# A nanobody against the LtfC/p132/Gp6 beta-sandwich

The binder covers a surface of the LtfC/p132/Gp6 beta-sandwich domain-containing protein made mostly of beta strands, where hydrophobic side chains mix with small polar ones. Neighbouring loops and a helix add acidic groups.

Target: MTQTIGHQPALQVLRLLDGQDLLHVFKVVGDPIPEGSVVALQILNRDRTFTYGIWPVTDEPEGWTLHIDAADHANIPHGAWFRLSVTYPNEGRFHWIAGPVERNRR

Starting nanobody: QLQLVESGGGLVQAGGSLRLSCTASGSGYDMGWFRQGPGKEREFVAYINRKGTGTYYADSVKGRFTISRDNAKNTLYLQMNSLKSEDTAVYYCAAYVKRDGRHTQVWGKGTRVTVSS

This is the structural model for those sequences.
Amino acid sequence: MTQTIGHQPALQVLRLLDGQDLLHVFKVVGDPIPEGSVVALQILNRDRTFTYGIWPVTDEPEGWTLHIDAADHANIPHGAWFRLSVTYPNEGRFHWIAGPVERNRR
Amino acid sequence: QLQLVESGGGLVQAGGSLRLSCTASGSGYDMGWFRQGPGKEREFVAYINRKGTGTYYADSVKGRFTISRDNAKNTLYLQMNSLKSEDTAVYYCAAYVKRDGRHTQVWGKGTRVTVSS
């Protein structure tokens, strides 16, 4: 039998709309993300053999902000997979959030 | 207006190495490398933040490629080792440009890498 060790990222949905920028502010609960950390969102195909791109998530006055221009996500299909990762200074990388990409076909 | 110029592409045998360079006309950007192989979509390769303290790699290149930067020269590098035929592509330098709270990607014209067996 296999034991599971470690924490799973929080499962979320990333919704993309044709012609619309994706703008999202992540609110950090608890301890602030240390200075020098790198926060990024990666989008991959479903079986994770191909990476469409990675985008920085930046520390802004309103919170940690993700902005993907509409042109930059236009080729990402419904059913892709995303990961939000935090890489700490001198520490490992952790996936805080992950989940499917939904592209609105309506 | 930010300009990115790649260089260092060429023909190399499988198992060989190449180093790509990208000179930027400005500073202060997170940057990355992308590639587009024959008949394929453009694919992410590697990313480095503006300070050079954080990097990300596509699984297909991890352990073989190293992204780095020299901020005094506004130059981004990609050291490519253990090259495979699958690495044959046009390689593009990219910068993440923030303007009025919006983030856009600015691209170079690309440099061609051909890996022969």
């Amino acid at each position: 039998m296999t034991q599971t060790i470690g924490h799973q990222p929080a499962l979320q949905v990333l919704r993309l709309l044709d012609g619309q920028d994706l703008l999202h502010v992540f609110k950090v609960v608890g301890d602030p993300i240390p200075e020098g950390s790198v926060v990024a969102l990666q989008i991959l195909n479903r079986d994770r053999t191909f990476t469409y791109g990675i985008w920085p998530v930046t520390d802004e006055p309103e919170g940690w902000t993700l902005h993907i221009d509409a042109a930059d996500h236009a080729n990402i299909p419904h059913g892709a997979w995303f990961r939000l990762s935090v890489t700490y200074p001198n520490e490992g990388r952790f996936h805080w959030i992950a989940g499917p990409v939904e592209r609105n076909r309506r | 207006q930010l300009q990115l110029v790649e260089s260092g592409g060429g023909l190399v045998q499988a198992g060989g190495s190449l180093r790509l360079s990208c000179t930027a006309s400005g500073s202060g950007y997170d940057m990355g490398w992308f590639r587009q192989g024959p008949g394929k979509e453009r694919e992410f390769v590697a990313y480095i933040n503006r300070k050079g303290t954080g990097t990300y790699y596509a699984d297909s290149v991890k352990g073989r490629f190293t992204i780095s930067r020299d901020n005094a020269k506004n130059t981004l590098y990609l050291q490519m080792n253990s090259l495979k035929s699958e690495d044959t592509a046009v390689y593009y330098c990219a910068a993440y440009v923030k303007r009025d709270g919006r983030h856009t990607q600015v691209w170079g014209k690309g440099t061609r890498v051909t890996v022969s067996s």

All structures and binding outcomes here are computed, and none has been measured in an assay. Residues are numbered sequentially along each chain, not by an antibody scheme.

At the start, binder Phe44, Tyr47, Tyr56 and Tyr96 gather around target Ile54, while the binder's third hypervariable loop, CDR3, reaches target Glu60, His67, Asp69 and Asp72. Each step mutates the incumbent, the best design so far, and is judged against it.

## CDR3 and its aromatic base

Problem 1. In brief, what is the expected effect of Y96E/R102G on binding?

Solution. It is expected to diminish binding greatly, so the start remains the incumbent. Binder Tyr96 lay against target Ile54, Trp55 and Pro56, hydrogen-bonding to the Ile54 backbone, and binder Arg102 formed a salt bridge with target Asp21. The mutant cannot be placed reliably. Putting a charge on a hydrophobic patch and removing a salt bridge could both contribute.

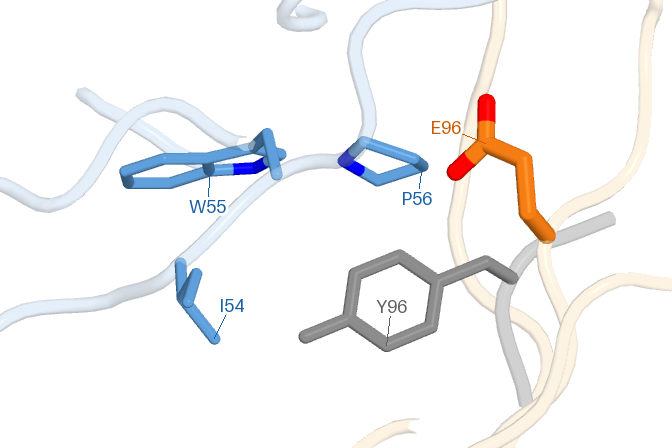
Y96E beside target Ile54, Trp55 and Pro56, with the old side chain gray, the new one orange and target residues blue. In every panel, a dashed line is a polar contact in that particular model; the text follows the consensus of the predictions, so the two can differ.

Problem 2. True or false: Y96W/H103R weakens predicted binding.

Solution. True, it is predicted to weaken, and the incumbent stays. Binder Trp96 keeps target Pro56 but loses Ile54 and Trp55. Binder Arg103 leaves target His67 for Thr58, Thr65 and a salt bridge with Glu60, which apparently do not make up the loss.

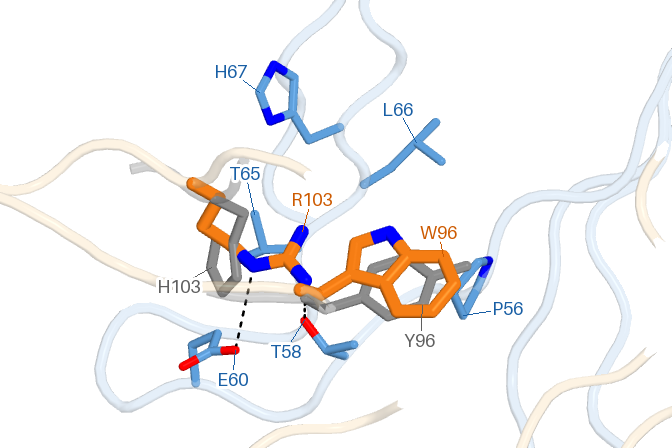
Y96W/H103R near target Pro56, Thr58, Glu60 and His67, with the old binder laid onto the new pose.

Problem 3. What is the verdict on Y96W/Q105A: tighter, looser or the same?

Solution. About the same, as modelled, and neither mutation is kept. Binder Trp96 again retains only target Pro56, and binder Ala105 lets go of target Asp72. The pose shifts, and new salt bridges from binder Arg50 and Lys51 to target Glu60 and Glu35 may compensate.

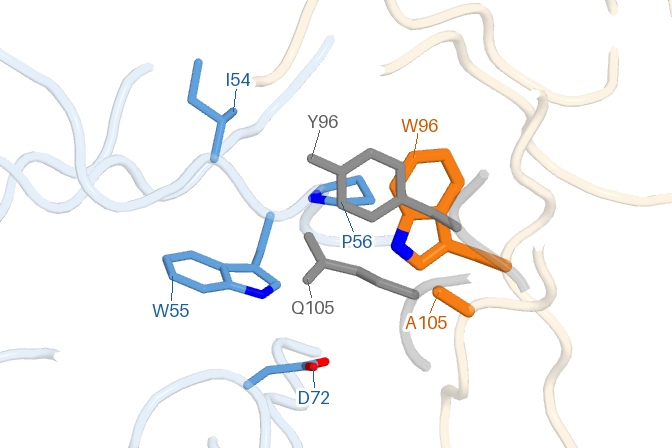
Y96W/Q105A with target Ile54, Trp55, Pro56 and Asp72.

## The strand face and its acidic border

Problem 4. Does Y47F/T104I strengthen the binder's hold?

Solution. Yes, the predicted hold is stronger, and this becomes the incumbent. Binder residue 47 still rests on target Ile54 and Pro56, and binder residue 104 on target Asp69, while binder Asp30 now reaches target Pro56. Phenylalanine may suit its nonpolar neighbours better, but this step cannot separate the mutations.

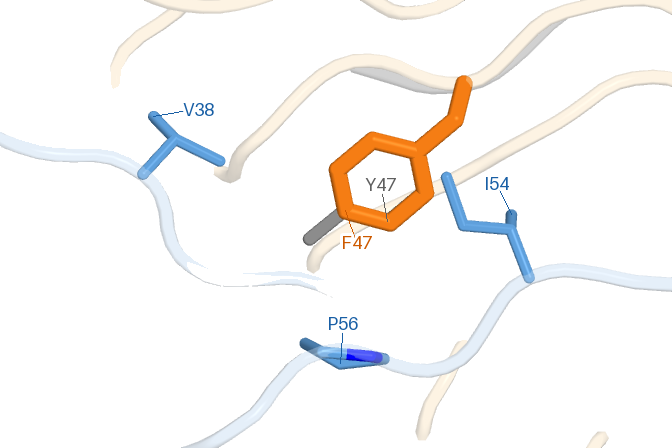
Y47F beside target Val38, Ile54 and Pro56.

Problem 5. Would you judge that K98R/R102K makes a better or a worse binder?

Solution. A worse one is predicted, so the incumbent stands. Binder residue 98 keeps its salt bridge to target Glu60, and binder residue 102 still pairs with target Asp21 and Asp69 and touches His67. The contacts do not explain the decline.

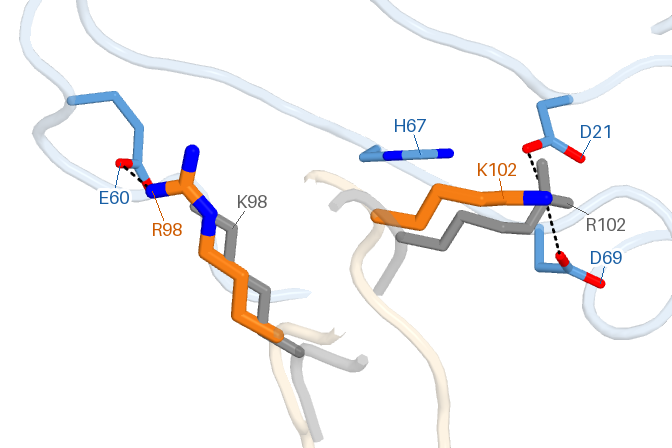
K98R/R102K among target Asp21, Glu60, His67 and Asp69.

Problem 6. What should we expect F47Y/H103E to do to binding?

Solution. It is expected to diminish binding and is set aside. Binder Tyr47 keeps the same partners, but binder Glu103 only grazes target His67, where histidine had packed. Its negative charge may also sit poorly near target Asp69 and Asp72.

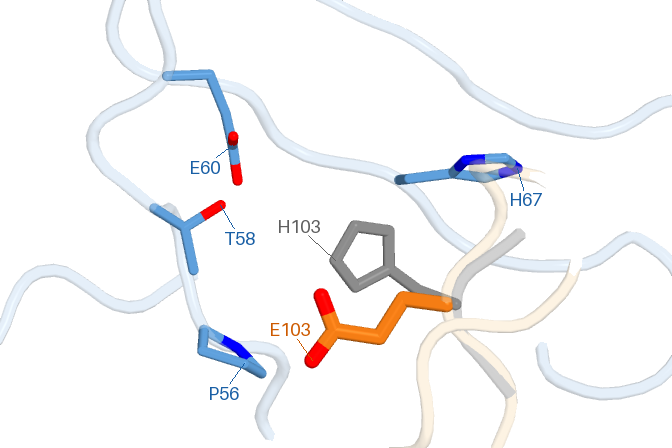
H103E near target Pro56, Thr58, Glu60 and His67.

Problem 7. True or false: F47P/Y56F gives a weaker predicted binder.

Solution. True, a far weaker one is predicted, and the incumbent stays. Binder Phe47 covered target Ile54 and Pro56, while binder Tyr56 hydrogen-bonded to target Thr87 and the backbone of Val38 and Ser85. No dependable pose emerges. Proline may distort the binder's strand, and phenylalanine lacks the bonding hydroxyl.

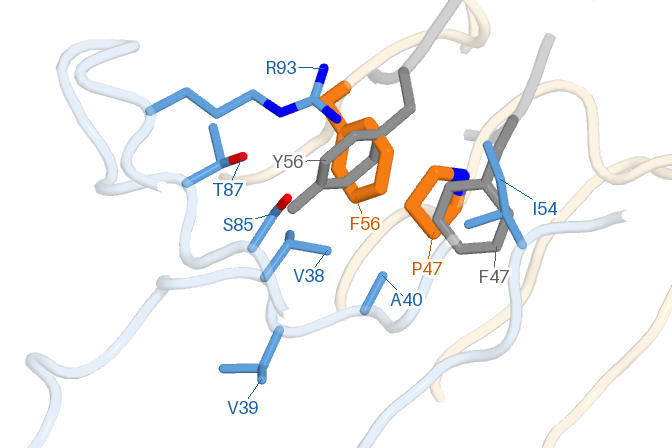
F47P/Y56F with target Val38, Ile54, Ser85, Thr87 and Arg93.

## The helix at target Asp72

Problem 8. Is binding tighter, looser or the same with Y29S/Q105P?

Solution. Much looser, by prediction, so neither mutation is kept. Binder Tyr29 had no lasting target contact, whereas binder Gln105 touched target Asp72 and bonded to it through its backbone. The mutant's placement is uncertain. Proline's lack of a backbone NH could matter, as could a structural role for the tyrosine.

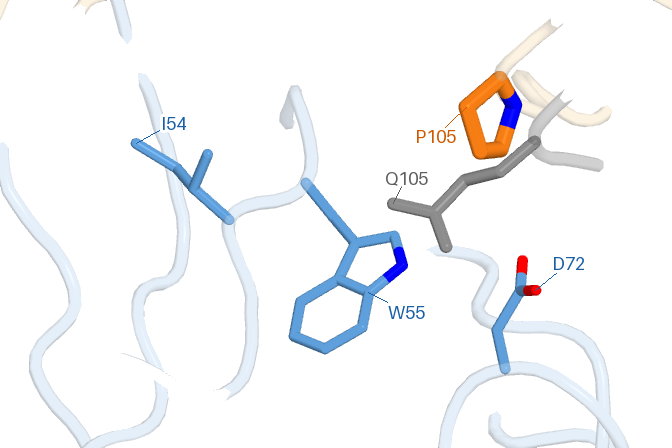
Q105P beside target Ile54, Trp55 and Asp72.

Problem 9. Does H103N/Q105P strengthen the grip on the target?

Solution. No, the computed grip is far weaker, and the incumbent remains. Binder Asn103 merely brushes target Thr58 and His67, binder Pro105 loses target Asp72, and the pose shifts. Proline is again suspect, though again not tested alone.

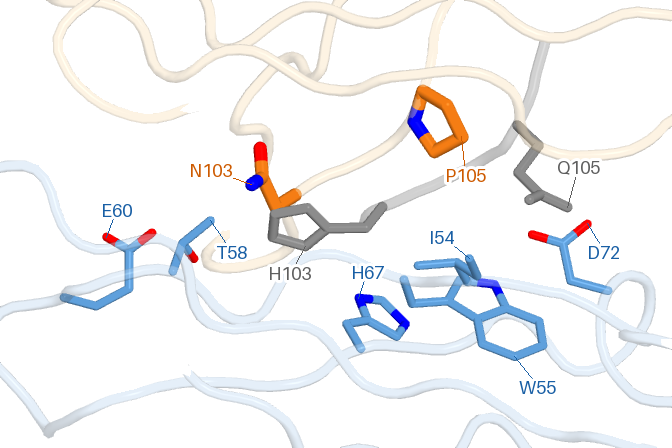
H103N/Q105P with target Trp55, Thr58, His67 and Asp72.

Problem 10. Does D100G/Q105M turn this into a better or a worse binder?

Solution. A better one, as predicted, and it becomes the incumbent. Binder Met105 keeps the backbone bond to target Asp72 and adds packing on Trp55, plausibly because its flexible, nonpolar side chain suits an aromatic ring. Binder residue 100 has no stable partner before or after, although removing its charge near an acidic surface may help.

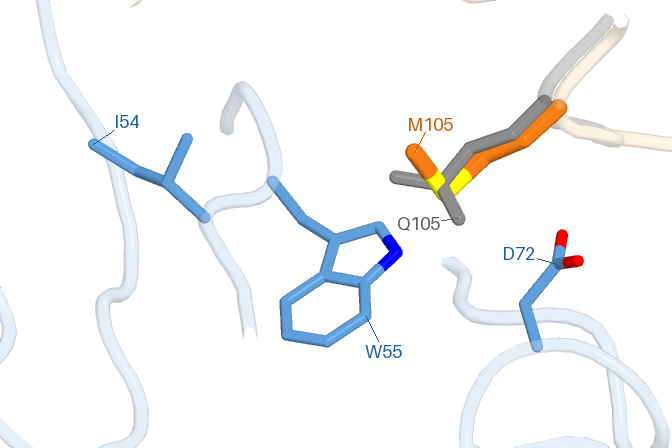
Q105M beside target Ile54, Trp55 and Asp72.

## Around target Pro56 and Asp69

Problem 11. Briefly, what effect is expected from D30F/G101N?

Solution. Binding is expected to diminish, so the incumbent stays. Binder Phe30 reaches beyond target Pro56 to Val38 and Thr58, while binder residue 101 still only skims target His67. The pose shifts, however, and binder Phe44 loses its backbone bond to target Thr51. The local gain seems to cost contacts elsewhere.

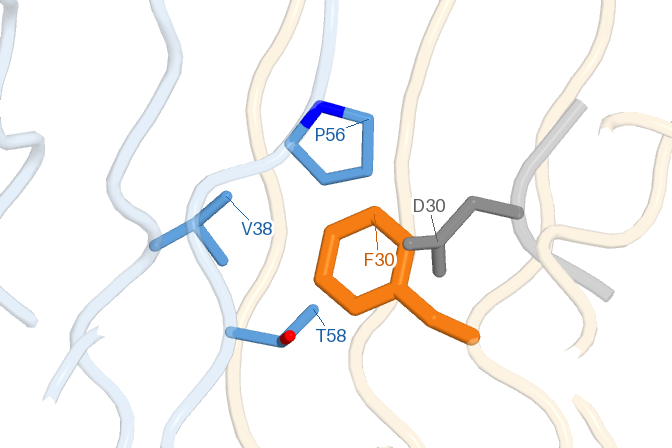
D30F against target Val38, Pro56 and Thr58.

Problem 12. True or false: R50S/I104T weakens predicted binding.

Solution. False, it is predicted to strengthen, giving a new incumbent. Binder Thr104 hydrogen-bonds to target Asp69, which isoleucine only leaned on, and a hydroxyl is a natural partner for a carboxylate. Binder His103 moves its packing from target His67 to Pro56. Binder residue 50 has no persistent contact in either form, but may share the credit.

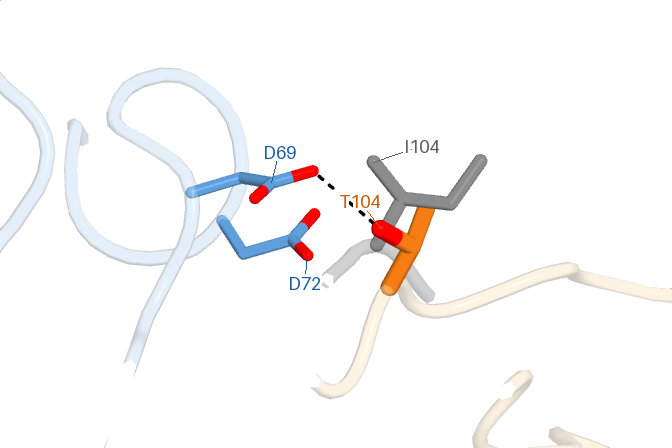
I104T beside target Asp69 and Asp72.

## The binder's tyrosines and CDR3 backbone

Problem 13. Your verdict on Y56F/G100L: tighter, looser or the same?

Solution. Looser, as modelled, and the incumbent stands. Binder Phe56 fills much the same site but loses the hydrogen bonds to target Thr87 and the Val38 backbone, suggesting that the hydroxyl matters. Binder Leu100 finds no regular partner, and nearby binder His103 and Thr104 lose their bonds to target His67 and Asp69.

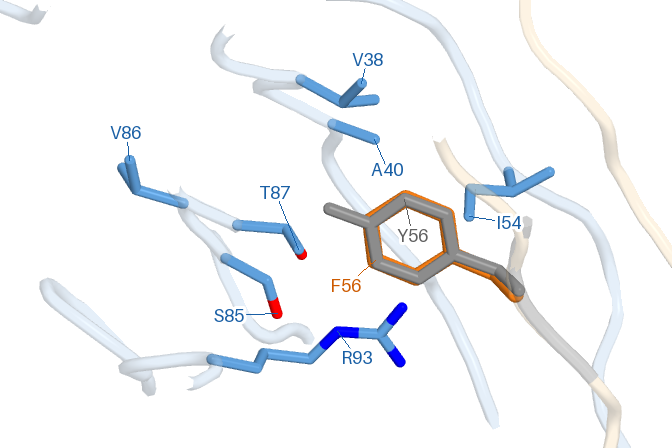
Y56F among target Val38, Ala40, Ile54, Thr87 and Arg93.

Problem 14. Does Y96H/G100N strengthen the binder's hold?

Solution. No, the predicted hold is much weaker, and the pair is dropped. Binder His96 still meets target Trp55 and Pro56 but loses Ile54, probably being too short to reach its backbone. Binder Asn100 gives up glycine's faint contact with target Thr58 and Glu60.

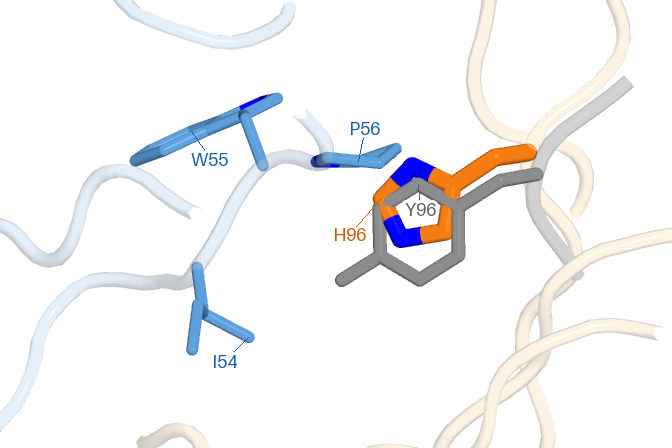
Y96H beside target Ile54, Trp55 and Pro56.

Problem 15. Would you call Y56N/G101M a better or a worse binder?

Solution. Worse, by prediction, so the incumbent remains. Binder Asn56 holds target Ile54 and Arg93 but gives up Val38, Ala40, Ser85 and Thr87. Binder Met101 settles against target Leu23, Glu60, Glu62 and Thr65, where glycine offered little, yet apparently cannot offset the missing ring.

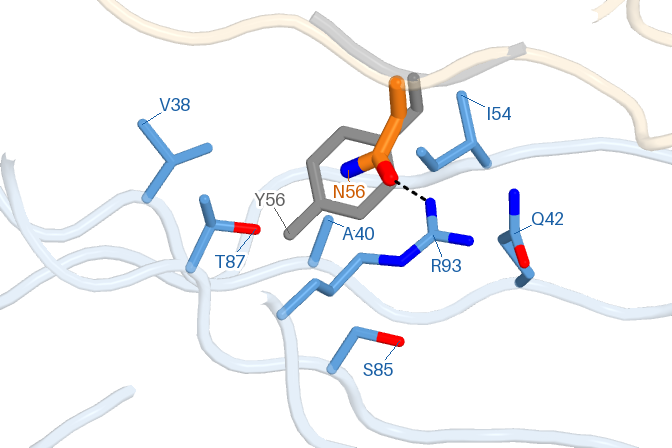
Y56N among target Val38, Ile54, Ser85, Thr87 and Arg93.

Problem 16. What is the expected effect of H103N/M105P?

Solution. Binding is expected to fall sharply, and the incumbent stays. Binder Asn103 keeps target Pro56 but loses Thr58 and the backbone pairing with His67. Binder Pro105 leaves target Trp55 and scarcely reaches Asp72. Binder Tyr96 also loses packing, suggesting that the disturbance spreads across the loop.

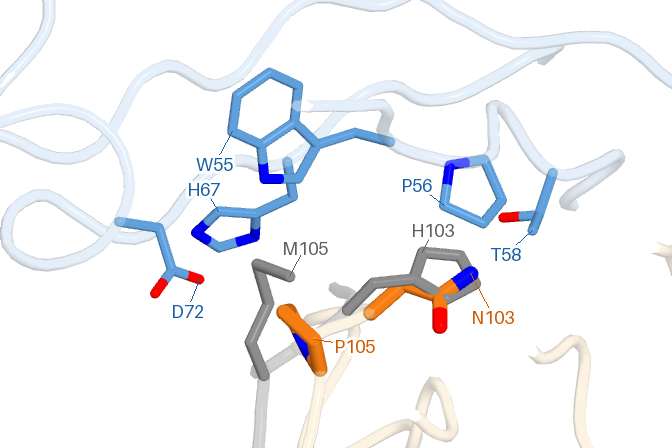
H103N/M105P with target Trp55, Pro56, Thr58, His67 and Asp72.

Problem 17. True or false: Y96F/G101S gives a weaker predicted binder.

Solution. True, the prediction is far weaker, and neither mutation is kept. Binder Phe96 stays on target Ile54 and Pro56 but loses Trp55 and the hydroxyl's backbone bond. Binder Ser101 presses closer to target Glu60 and Thr65, while CDR3 loses its backbone bonds to target His67 and Asp72. Either mutation could be responsible.

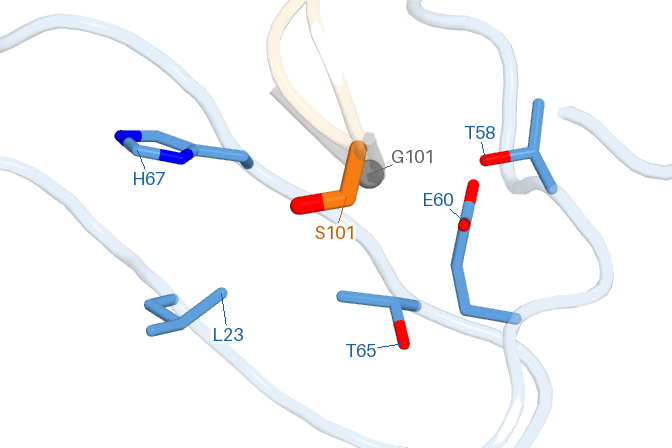
G101S near target Thr58, Glu60, Thr65 and His67.

Problem 18. Is F47Y/H103R tighter, looser or the same?

Solution. Looser, as computed, so the incumbent stands. Binder Tyr47 still covers target Ile54 and Pro56. Binder Arg103 gains a salt bridge to target Glu60 and a hydrogen bond to Thr58, but loses Pro56 and the backbone pairing with His67. Added charge pairing evidently guarantees no improvement.

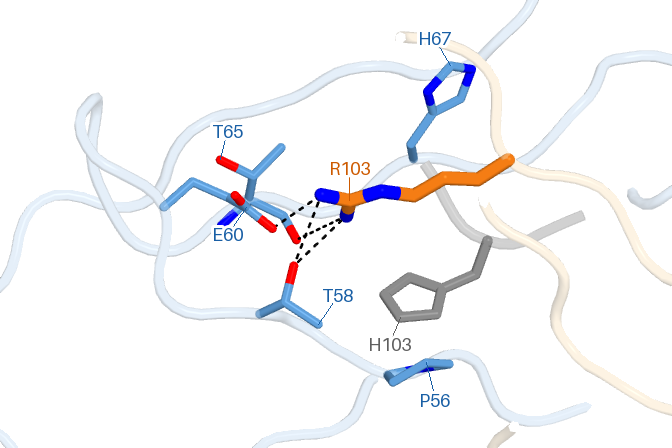
H103R near target Pro56, Thr58, Glu60 and His67.

## The whole interface

The best design in the series comes from step 12 and carries Y47F/R50S/D100G/Q105M. It is predicted to bind far better than the start, with a confidently modelled interface.

Final nanobody: QLQLVESGGGLVQAGGSLRLSCTASGSGYDMGWFRQGPGKEREFVAFINSKGTGTYYADSVKGRFTISRDNAKNTLYLQMNSLKSEDTAVYYCAAYVKRGGRHTMVWGKGTRVTVSS

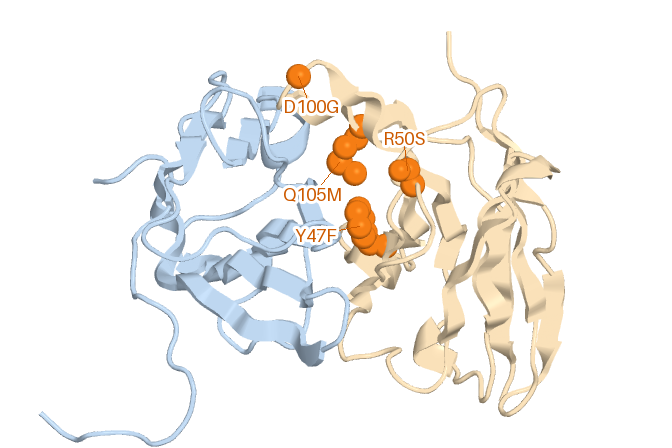
The final complex, with the target pale blue, the binder pale orange and side chains that differ from the start as orange spheres.

Because mutations come in pairs, preferences at single positions are inferences. The predictions favor aromatic cover for target Ile54 and its neighbours: binder Phe44 and Phe47, plus Tyr56 and Tyr96, whose hydroxyls can add hydrogen bonds. In the binder's CDR3 they favor Lys98 and Arg102 facing acidic residues, glycine at 100 and 101, and His103 pairing its backbone with target His67. Binder Thr104 suits target Asp69, though isoleucine is tolerated, and binder Met105 spans target Trp55 and Asp72.

In the binder, the predictions disfavor proline at 47 or 105, shorter side chains at 56 or 96, replacing His103, and extra side-chain contacts that come at the cost of backbone hydrogen bonds.